The target is an exonuclease domain-containing protein from an Agaricomycetes fungus, possibly just one domain of it. The site is a strand, its neighbouring loops and part of a helix.

Target: MSKLTSPTPALIIGLACTVVGVGPGGSTHMLASVAVVDYRGQTLLDTYVQPTMQVSDYRTATTGIVEGHLAPGSAMRFQDVQARVADLMKGKVVVGHSLWLDLSGTRVADAGAPEL

Starting nanobody: QVQLQESGGGLVQPGGSLRLSCAASGFTVSLASMGWFRQAPGKEREFVAASSAGGDSTNYADSVKGRFTISTDNAKNTVYLQMNSLNSGDTAVYYCAAHIGYSGPGIRPEFYRYWGQGTQVTVSS

Predicted structure:
Amino acid sequence: MSKLTSPTPALIIGLACTVVGVGPGGSTHMLASVAVVDYRGQTLLDTYVQPTMQVSDYRTATTGIVEGHLAPGSAMRFQDVQARVADLMKGKVVVGHSLWLDLSGTRVADAGAPEL
Amino acid sequence: QVQLQESGGGLVQPGGSLRLSCAASGFTVSLASMGWFRQAPGKEREFVAASSAGGDSTNYADSVKGRFTISTDNAKNTVYLQMNSLNSGDTAVYYCAAHIGYSGPGIRPEFYRYWGQGTQVTVSS
């Protein structure tokens, strides 16, 4: 009866996003993939995200992303990714310096992200 | 690190059977869509079988339907492909693939972000 409950490491998750270019010259960021990893390094989500705007630069040399990865039937819809990530982040402390790229490319991180 | 390791390939006579295994680490297979693909020399990689997360839904290529079965053993974190009534057209390298965190049984290779190294299956008399 005397065991202390340690804080569960499940409070810590990592979030990483990859973005592609939209708009003139491909300079505006749009979310193209999302990965979520727990404190043990288990991957909880790793998916491509369907574009909500026409892609003008896949940035393939650095992202590895080509058109087929983001097509319907290959990539999750943005709304489904947003809901899934929000669920995974609920009650969690998100770690990773890429959060600001996530915010600039998508609203997914806003849907449950803790303060930085 | 996500890793997929296929095993169980080999040489088999026409009409024979093999069971391929795909041991997974770095994620839980029951929370992923899992697929099998194959590639014969000089051909494009083709879809063989897929299972939704949790195994509720499966999809098979027409050429293997009724002969091949995808299944999982969650305790071993392993996906299987049971191959029966093999013929020479089944000779290929077989690849295991995963899409983690989403449940649809996708048939396109672009749906899958993680791939194993492959295991050779050869059907010859």

Numbering is sequential along each chain, not by an antibody scheme. Every structure and binding outcome here is computed, not measured. Mutations are in the binder, and each mutant is built from, and compared with, the current lead, initially the starting nanobody.

## I100H and Y114R

Q: Is the I100H, Y114R mutant predicted to bind more or less avidly than the current lead?

A: Far less avidly, with no reliable pose. In CDR3, I100 lies against target T43 and L44 and forms a backbone hydrogen bond with D46, while Y114 hydrogen-bonds to D46. Polar histidine may suit the leucine contact poorly.

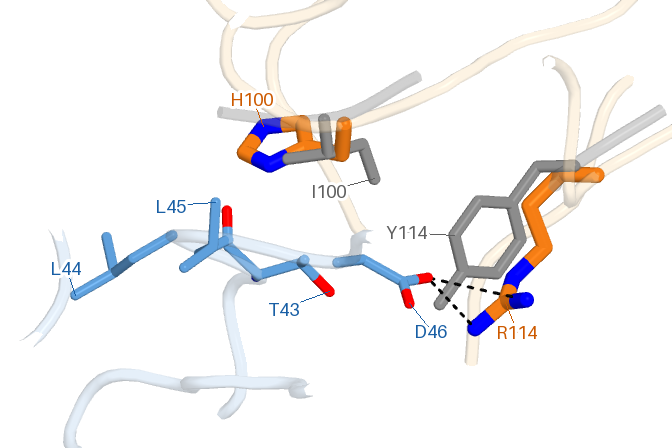
I100H and Y114R near target T43, L44 and D46, with old side chains gray, new ones orange and target residues blue. Only one of the repeated predictions is pictured each time, with dashes for its possible hydrogen bonds; only those that persist from model to model count as bonds in the text.

## H99V, I100V and G104D

Q: Where does H99V, I100V, G104D stand in predicted binding?

A: Behind the current lead, and its placement is uncertain. Valine cannot supply H99's side-chain hydrogen bonding at target T47, and it shortens I100. G104 has no stable contact to lose.

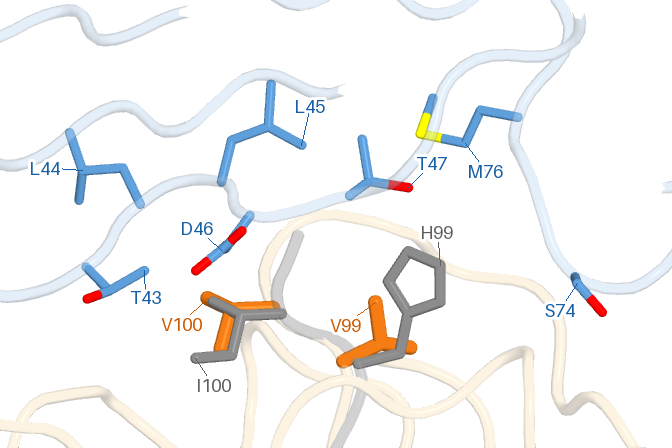
H99V and I100V near target L44, D46 and T47.

## F111H and R113M

Q: Would F111H with R113M help or hurt the modelled interaction?

A: Hurt, greatly, leaving no dependable pose. F111 rests on target S74. R113 forms a salt bridge with target D46, hydrogen-bonds to S33 and leans on Y48. Methionine removes the charge, a plausible cause.

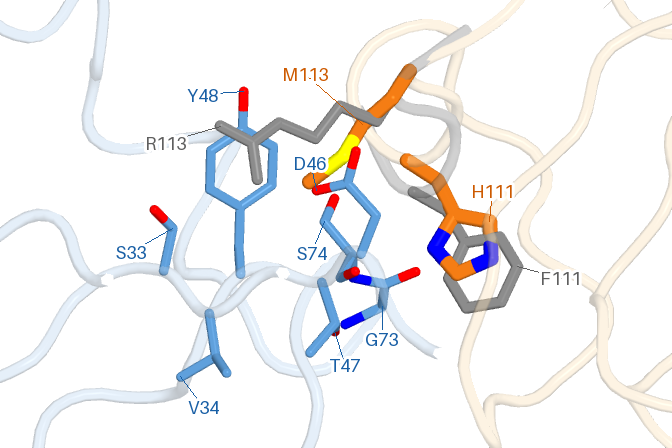
F111H and R113M near target D46, Y48 and S74.

## G26R, I100K and Y102D

Q: Is G26R, I100K, Y102D expected to bind more or less avidly?

A: Much less avidly, with no settled pose. CDR1's G26 pairs its backbone with target T43, and Y102 grazes target M76. Charges at these positions and at I100 may disturb backbone pairing or nonpolar contact.

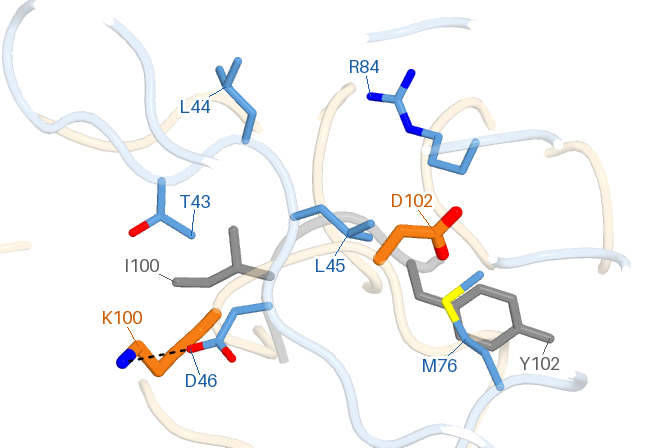
I100K and Y102D near target L44, D46 and M76.

## I100D, G101L and Y114L

Q: Where does the prediction place I100D, G101L, Y114L?

A: Far behind the current lead, without a trustworthy pose. Aspartate at 100 could repel target D46, leucine adds bulk where G101 skims target L44 and L45, and L114 lacks tyrosine's hydrogen-bonding hydroxyl.

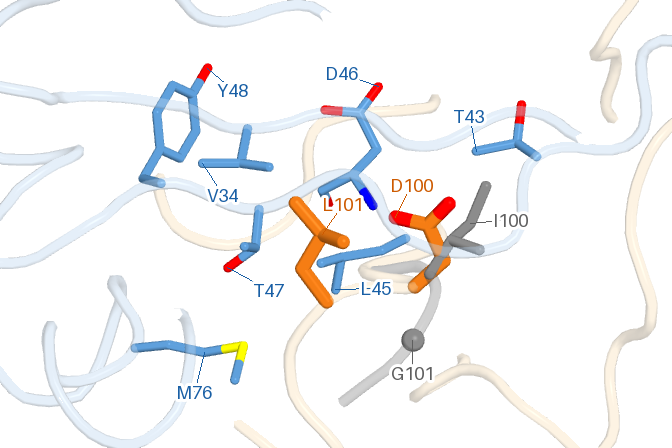
I100D and G101L laid onto the earlier pose, near target T43, L45 and D46.

## F27L, G101L and F111S

Q: Would F27L, G101L and F111S help or hurt predicted binding?

A: Hurt, severely, and the docking is unresolved. F27 hydrogen-bonds to target Q42 through its backbone, which leucine could also do. Crowding at 101 or losing F111's ring against target S74 seems likelier to matter.

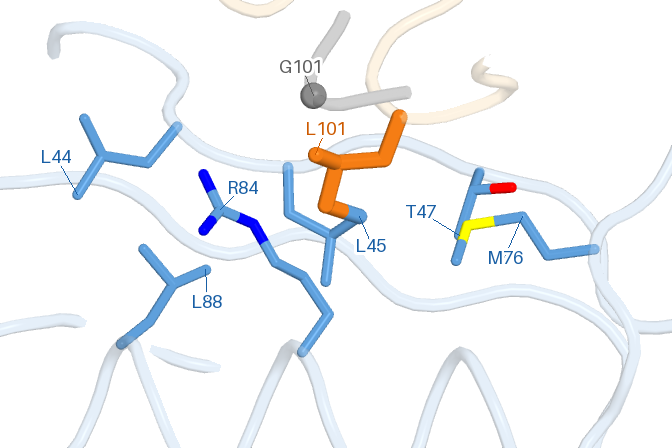
G101L near target L44, L45 and R84.

## I100K and R113V

Q: Is I100K, R113V modelled as binding more or less avidly?

A: Far less avidly, with no credible pose. Both positions contact target D46. Lysine at 100 evidently cannot compensate for removing R113's charge, and may itself fit poorly beside target L44.

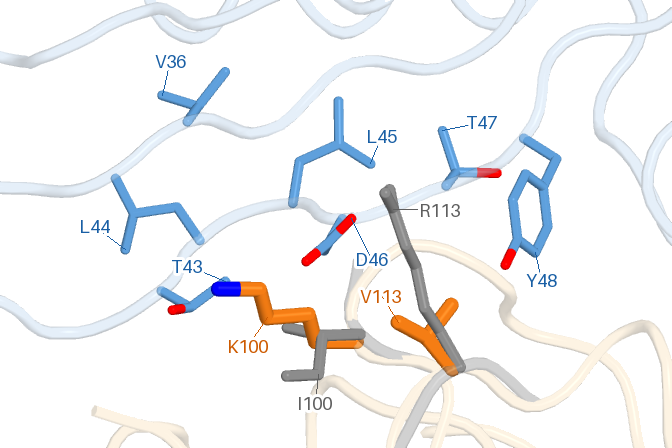
I100K and R113V laid onto the earlier pose, near target L44, D46 and Y48.

## G26D, F27L and Y114W

Q: Where does G26D, F27L, Y114W stand in computed binding?

A: Far behind, with no clear placement. Replacing flexible G26 might strain CDR1's backbone bonds to target Q42 and T43, and tryptophan may be too large at target D46.

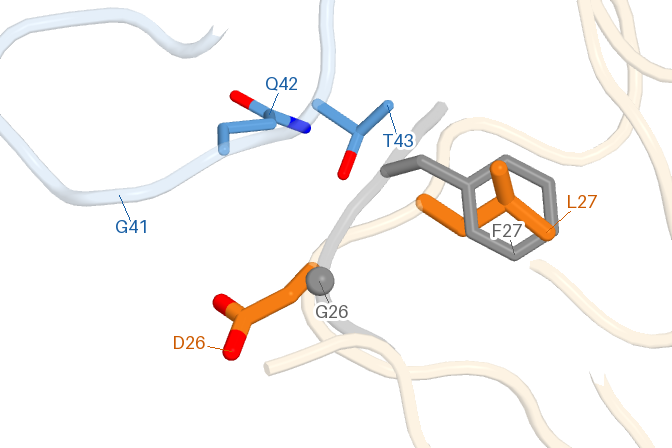
G26D and F27L near target G41, Q42 and T43.

## G26D, G101I and R113F

Q: Would G26D, G101I and R113F help or hurt in the model?

A: Hurt, greatly, and no firm pose emerges. Two glycines near the target strand gain side chains, and phenylalanine cannot form a salt bridge with target D46. Any of these could be responsible.

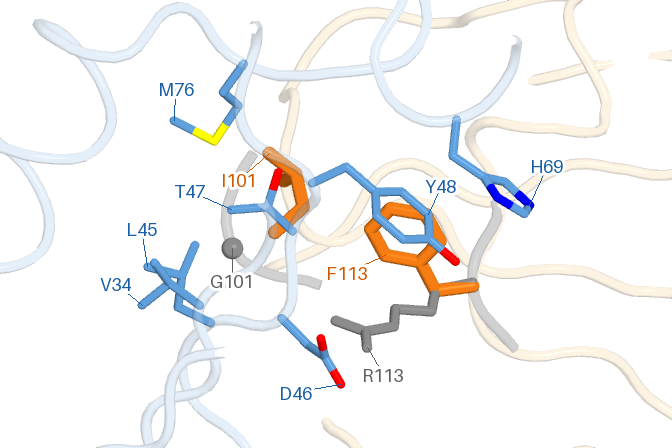
G101I and R113F laid onto the earlier pose, near target L45, D46 and Y48.

## F111H and Y114Q

Q: Is F111H, Y114Q predicted to bind more or less avidly?

A: More avidly, so it becomes the current lead. H111 still rests on target S74. Q114 keeps the hydrogen bond to target D46 without tyrosine's close packing. A slimmer polar group may suit that acid, but neither mutation is tested alone.

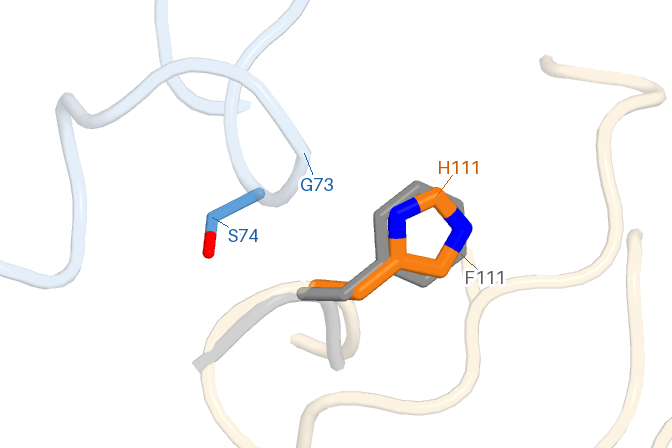
F111H beside target G73 and S74.

## F27L, E110T and Q114R

Q: Where does F27L, E110T, Q114R stand in predicted binding?

A: Behind the current lead. L27 keeps the backbone bond to target Q42. T110 retains contact with target G68 and H69 and adds hydrogen bonds to G68's backbone and S74. R114 turns the hydrogen bond with target D46 into a salt bridge. These apparent gains do not explain the decline.

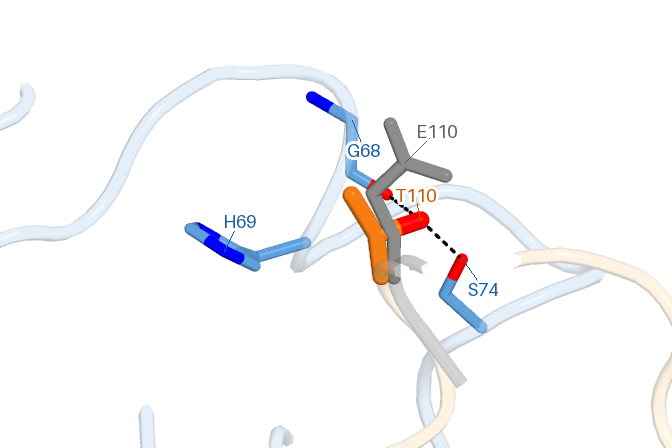
E110T near target G68, H69 and S74.

## T28Y and Y112M

Q: Would T28Y with Y112M help or hurt the computed interaction?

A: Hurt. Where T28 only brushes target Q42, tyrosine lies against Q42 and L44. Neither residue at 112 makes a lasting contact. Binder E110 gains a backbone bond to target S74 but leaves G68 and H69, and F27 loses its bond to Q42, losses that may outweigh the gains.

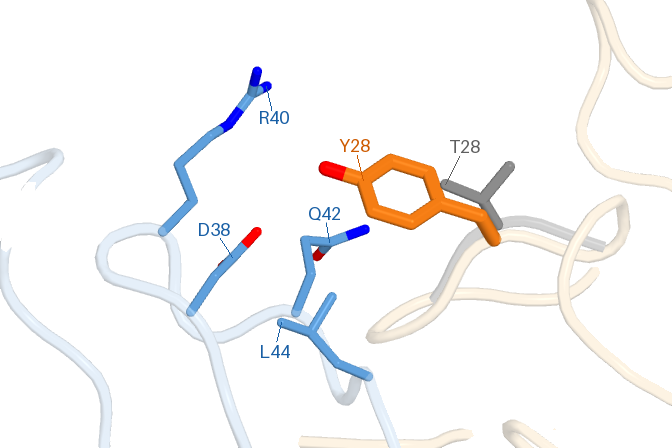
T28Y near target D38, Q42 and L44.

## G26S and R113N

Q: Is G26S, R113N expected to bind more or less avidly?

A: Much less avidly, with no convincing pose. Short, neutral asparagine probably cannot replace R113's salt bridge to target D46 or its reach along T47 and Y48. Serine may also disturb G26's pairing with target T43.

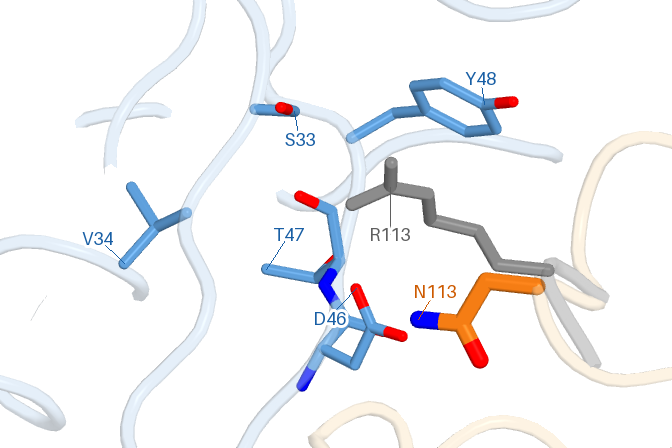
R113N laid onto the earlier pose, near target D46, T47 and Y48.

## G101S and R108H

Q: Where does the model place G101S, R108H?

A: Far behind the current lead, its docking uncertain. G101 sits lightly against target L44, L45 and R84, perhaps leaving little room even for serine. Histidine may fall short of target P72's backbone, which R108 hydrogen-bonds to.

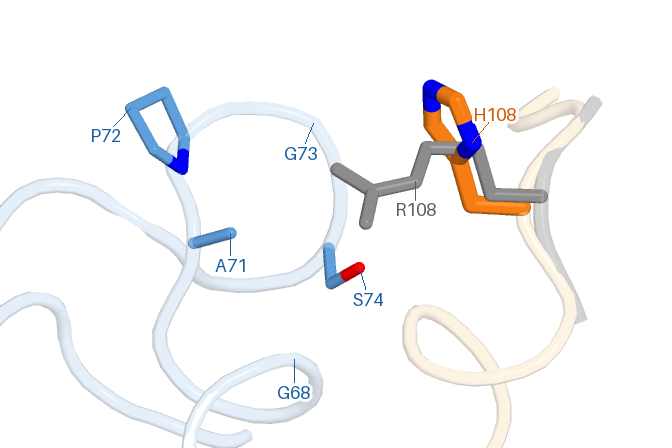
R108H near target P72, G73 and S74.

## H99Y and R108L

Q: Would H99Y with R108L help or hurt predicted binding?

A: Hurt, severely, with no reliable pose. Tyrosine may overfill H99's place at target T47, and leucine's side chain cannot hydrogen-bond to target P72.

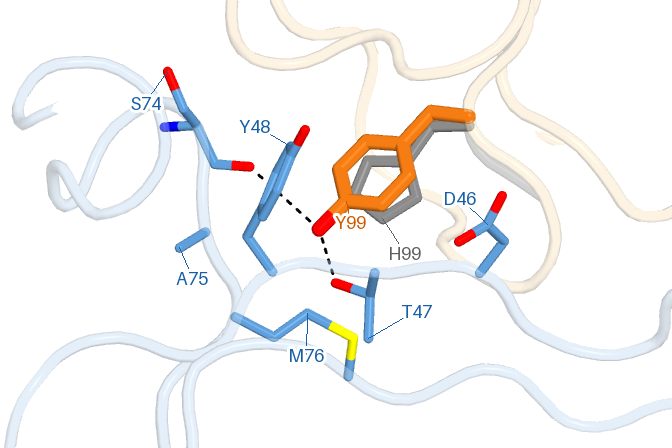
H99Y near target T47, S74 and M76.

## H111Y and Q114Y

Q: Is H111Y, Q114Y modelled as binding more or less avidly?

A: Less avidly. Y111 covers target G73 as well as S74, and Y114 adds packing to the hydrogen bond with target D46. Meanwhile, binder Y102 shifts from target M76 to R84, and R113 loses touch with T47. That rearrangement may offset the added aromatic contact.

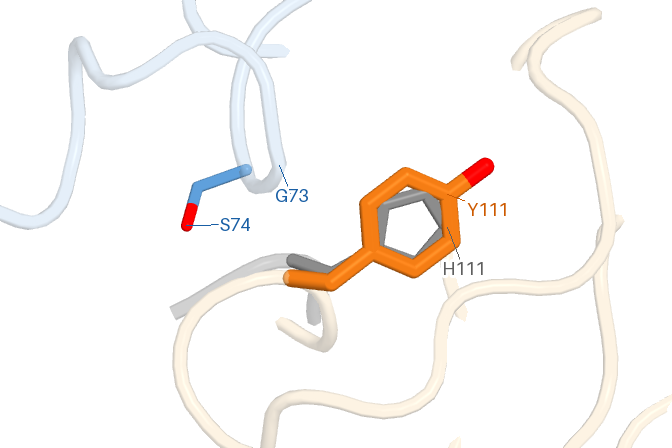
H111Y beside target G73 and S74.

## T28Y, H111F and Y112M

Q: Where does T28Y, H111F, Y112M stand in predicted binding?

A: Far ahead, and it becomes the current lead. Y28 lies against target Q42 and L44 and hydrogen-bonds to D38. F111 extends from target S74 to G73 and M76, forming a backbone bond with G73, while M112 has no stable contact. Binder F27 trades its Q42 bond for contact with T43, H99 reaches M76, and E110 leaves G68 and H69.

Only H111F separates this mutant from T28Y, Y112M, so phenylalanine makes the difference in this background, probably because its nonpolar ring suits target M76.

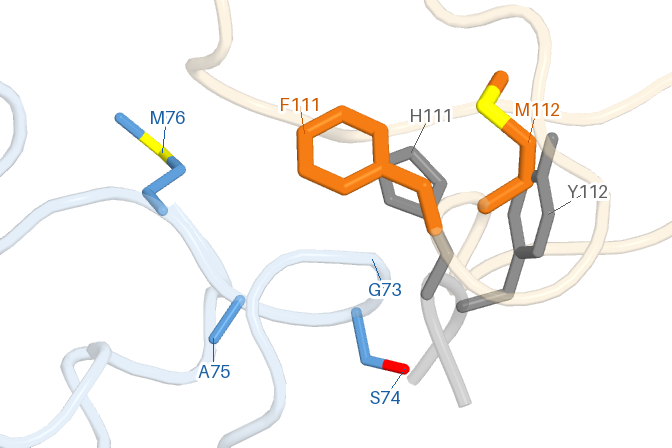
H111F and Y112M, with target G73, S74 and M76.

## What the target wants

The best design overall carries T28Y, Y112M and Y114Q, with the original F111 restored. It is predicted to bind far better than the start, with moderate confidence in the interface.

Final nanobody: QVQLQESGGGLVQPGGSLRLSCAASGFYVSLASMGWFRQAPGKEREFVAASSAGGDSTNYADSVKGRFTISTDNAKNTVYLQMNSLNSGDTAVYYCAAHIGYSGPGIRPEFMRQWGQGTQVTVSS

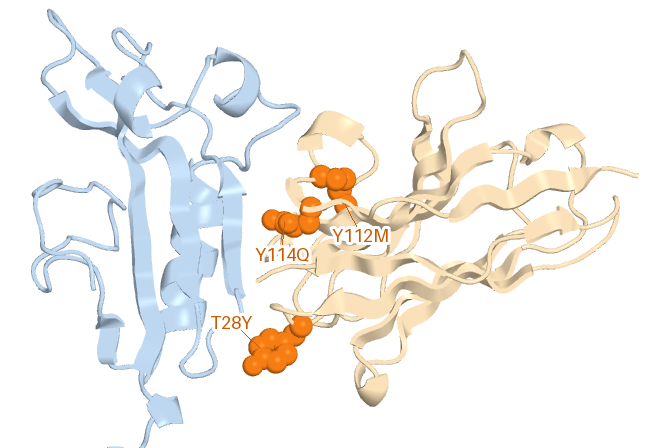
The final complex, with the target pale blue, the binder pale orange and side chains that differ from the start as orange spheres.

The predictions favor a binder that follows the target strand, with G26 and I100 pairing backbones with target T43 and D46, and H99 hydrogen-bonding to T47. Target D46 is best served by a long, positive R113 and a neutral, polar Q114. On the flanks, they favor Y28 at target D38, Q42 and L44 together with nonpolar F111 at G73, S74 and M76.

They disfavor mutants that replace R113 or R108, add side chains at G26 or G101, swap H99, or put polar, charged or smaller residues at I100. Because these mutations always come in combinations, each individual preference remains an inference.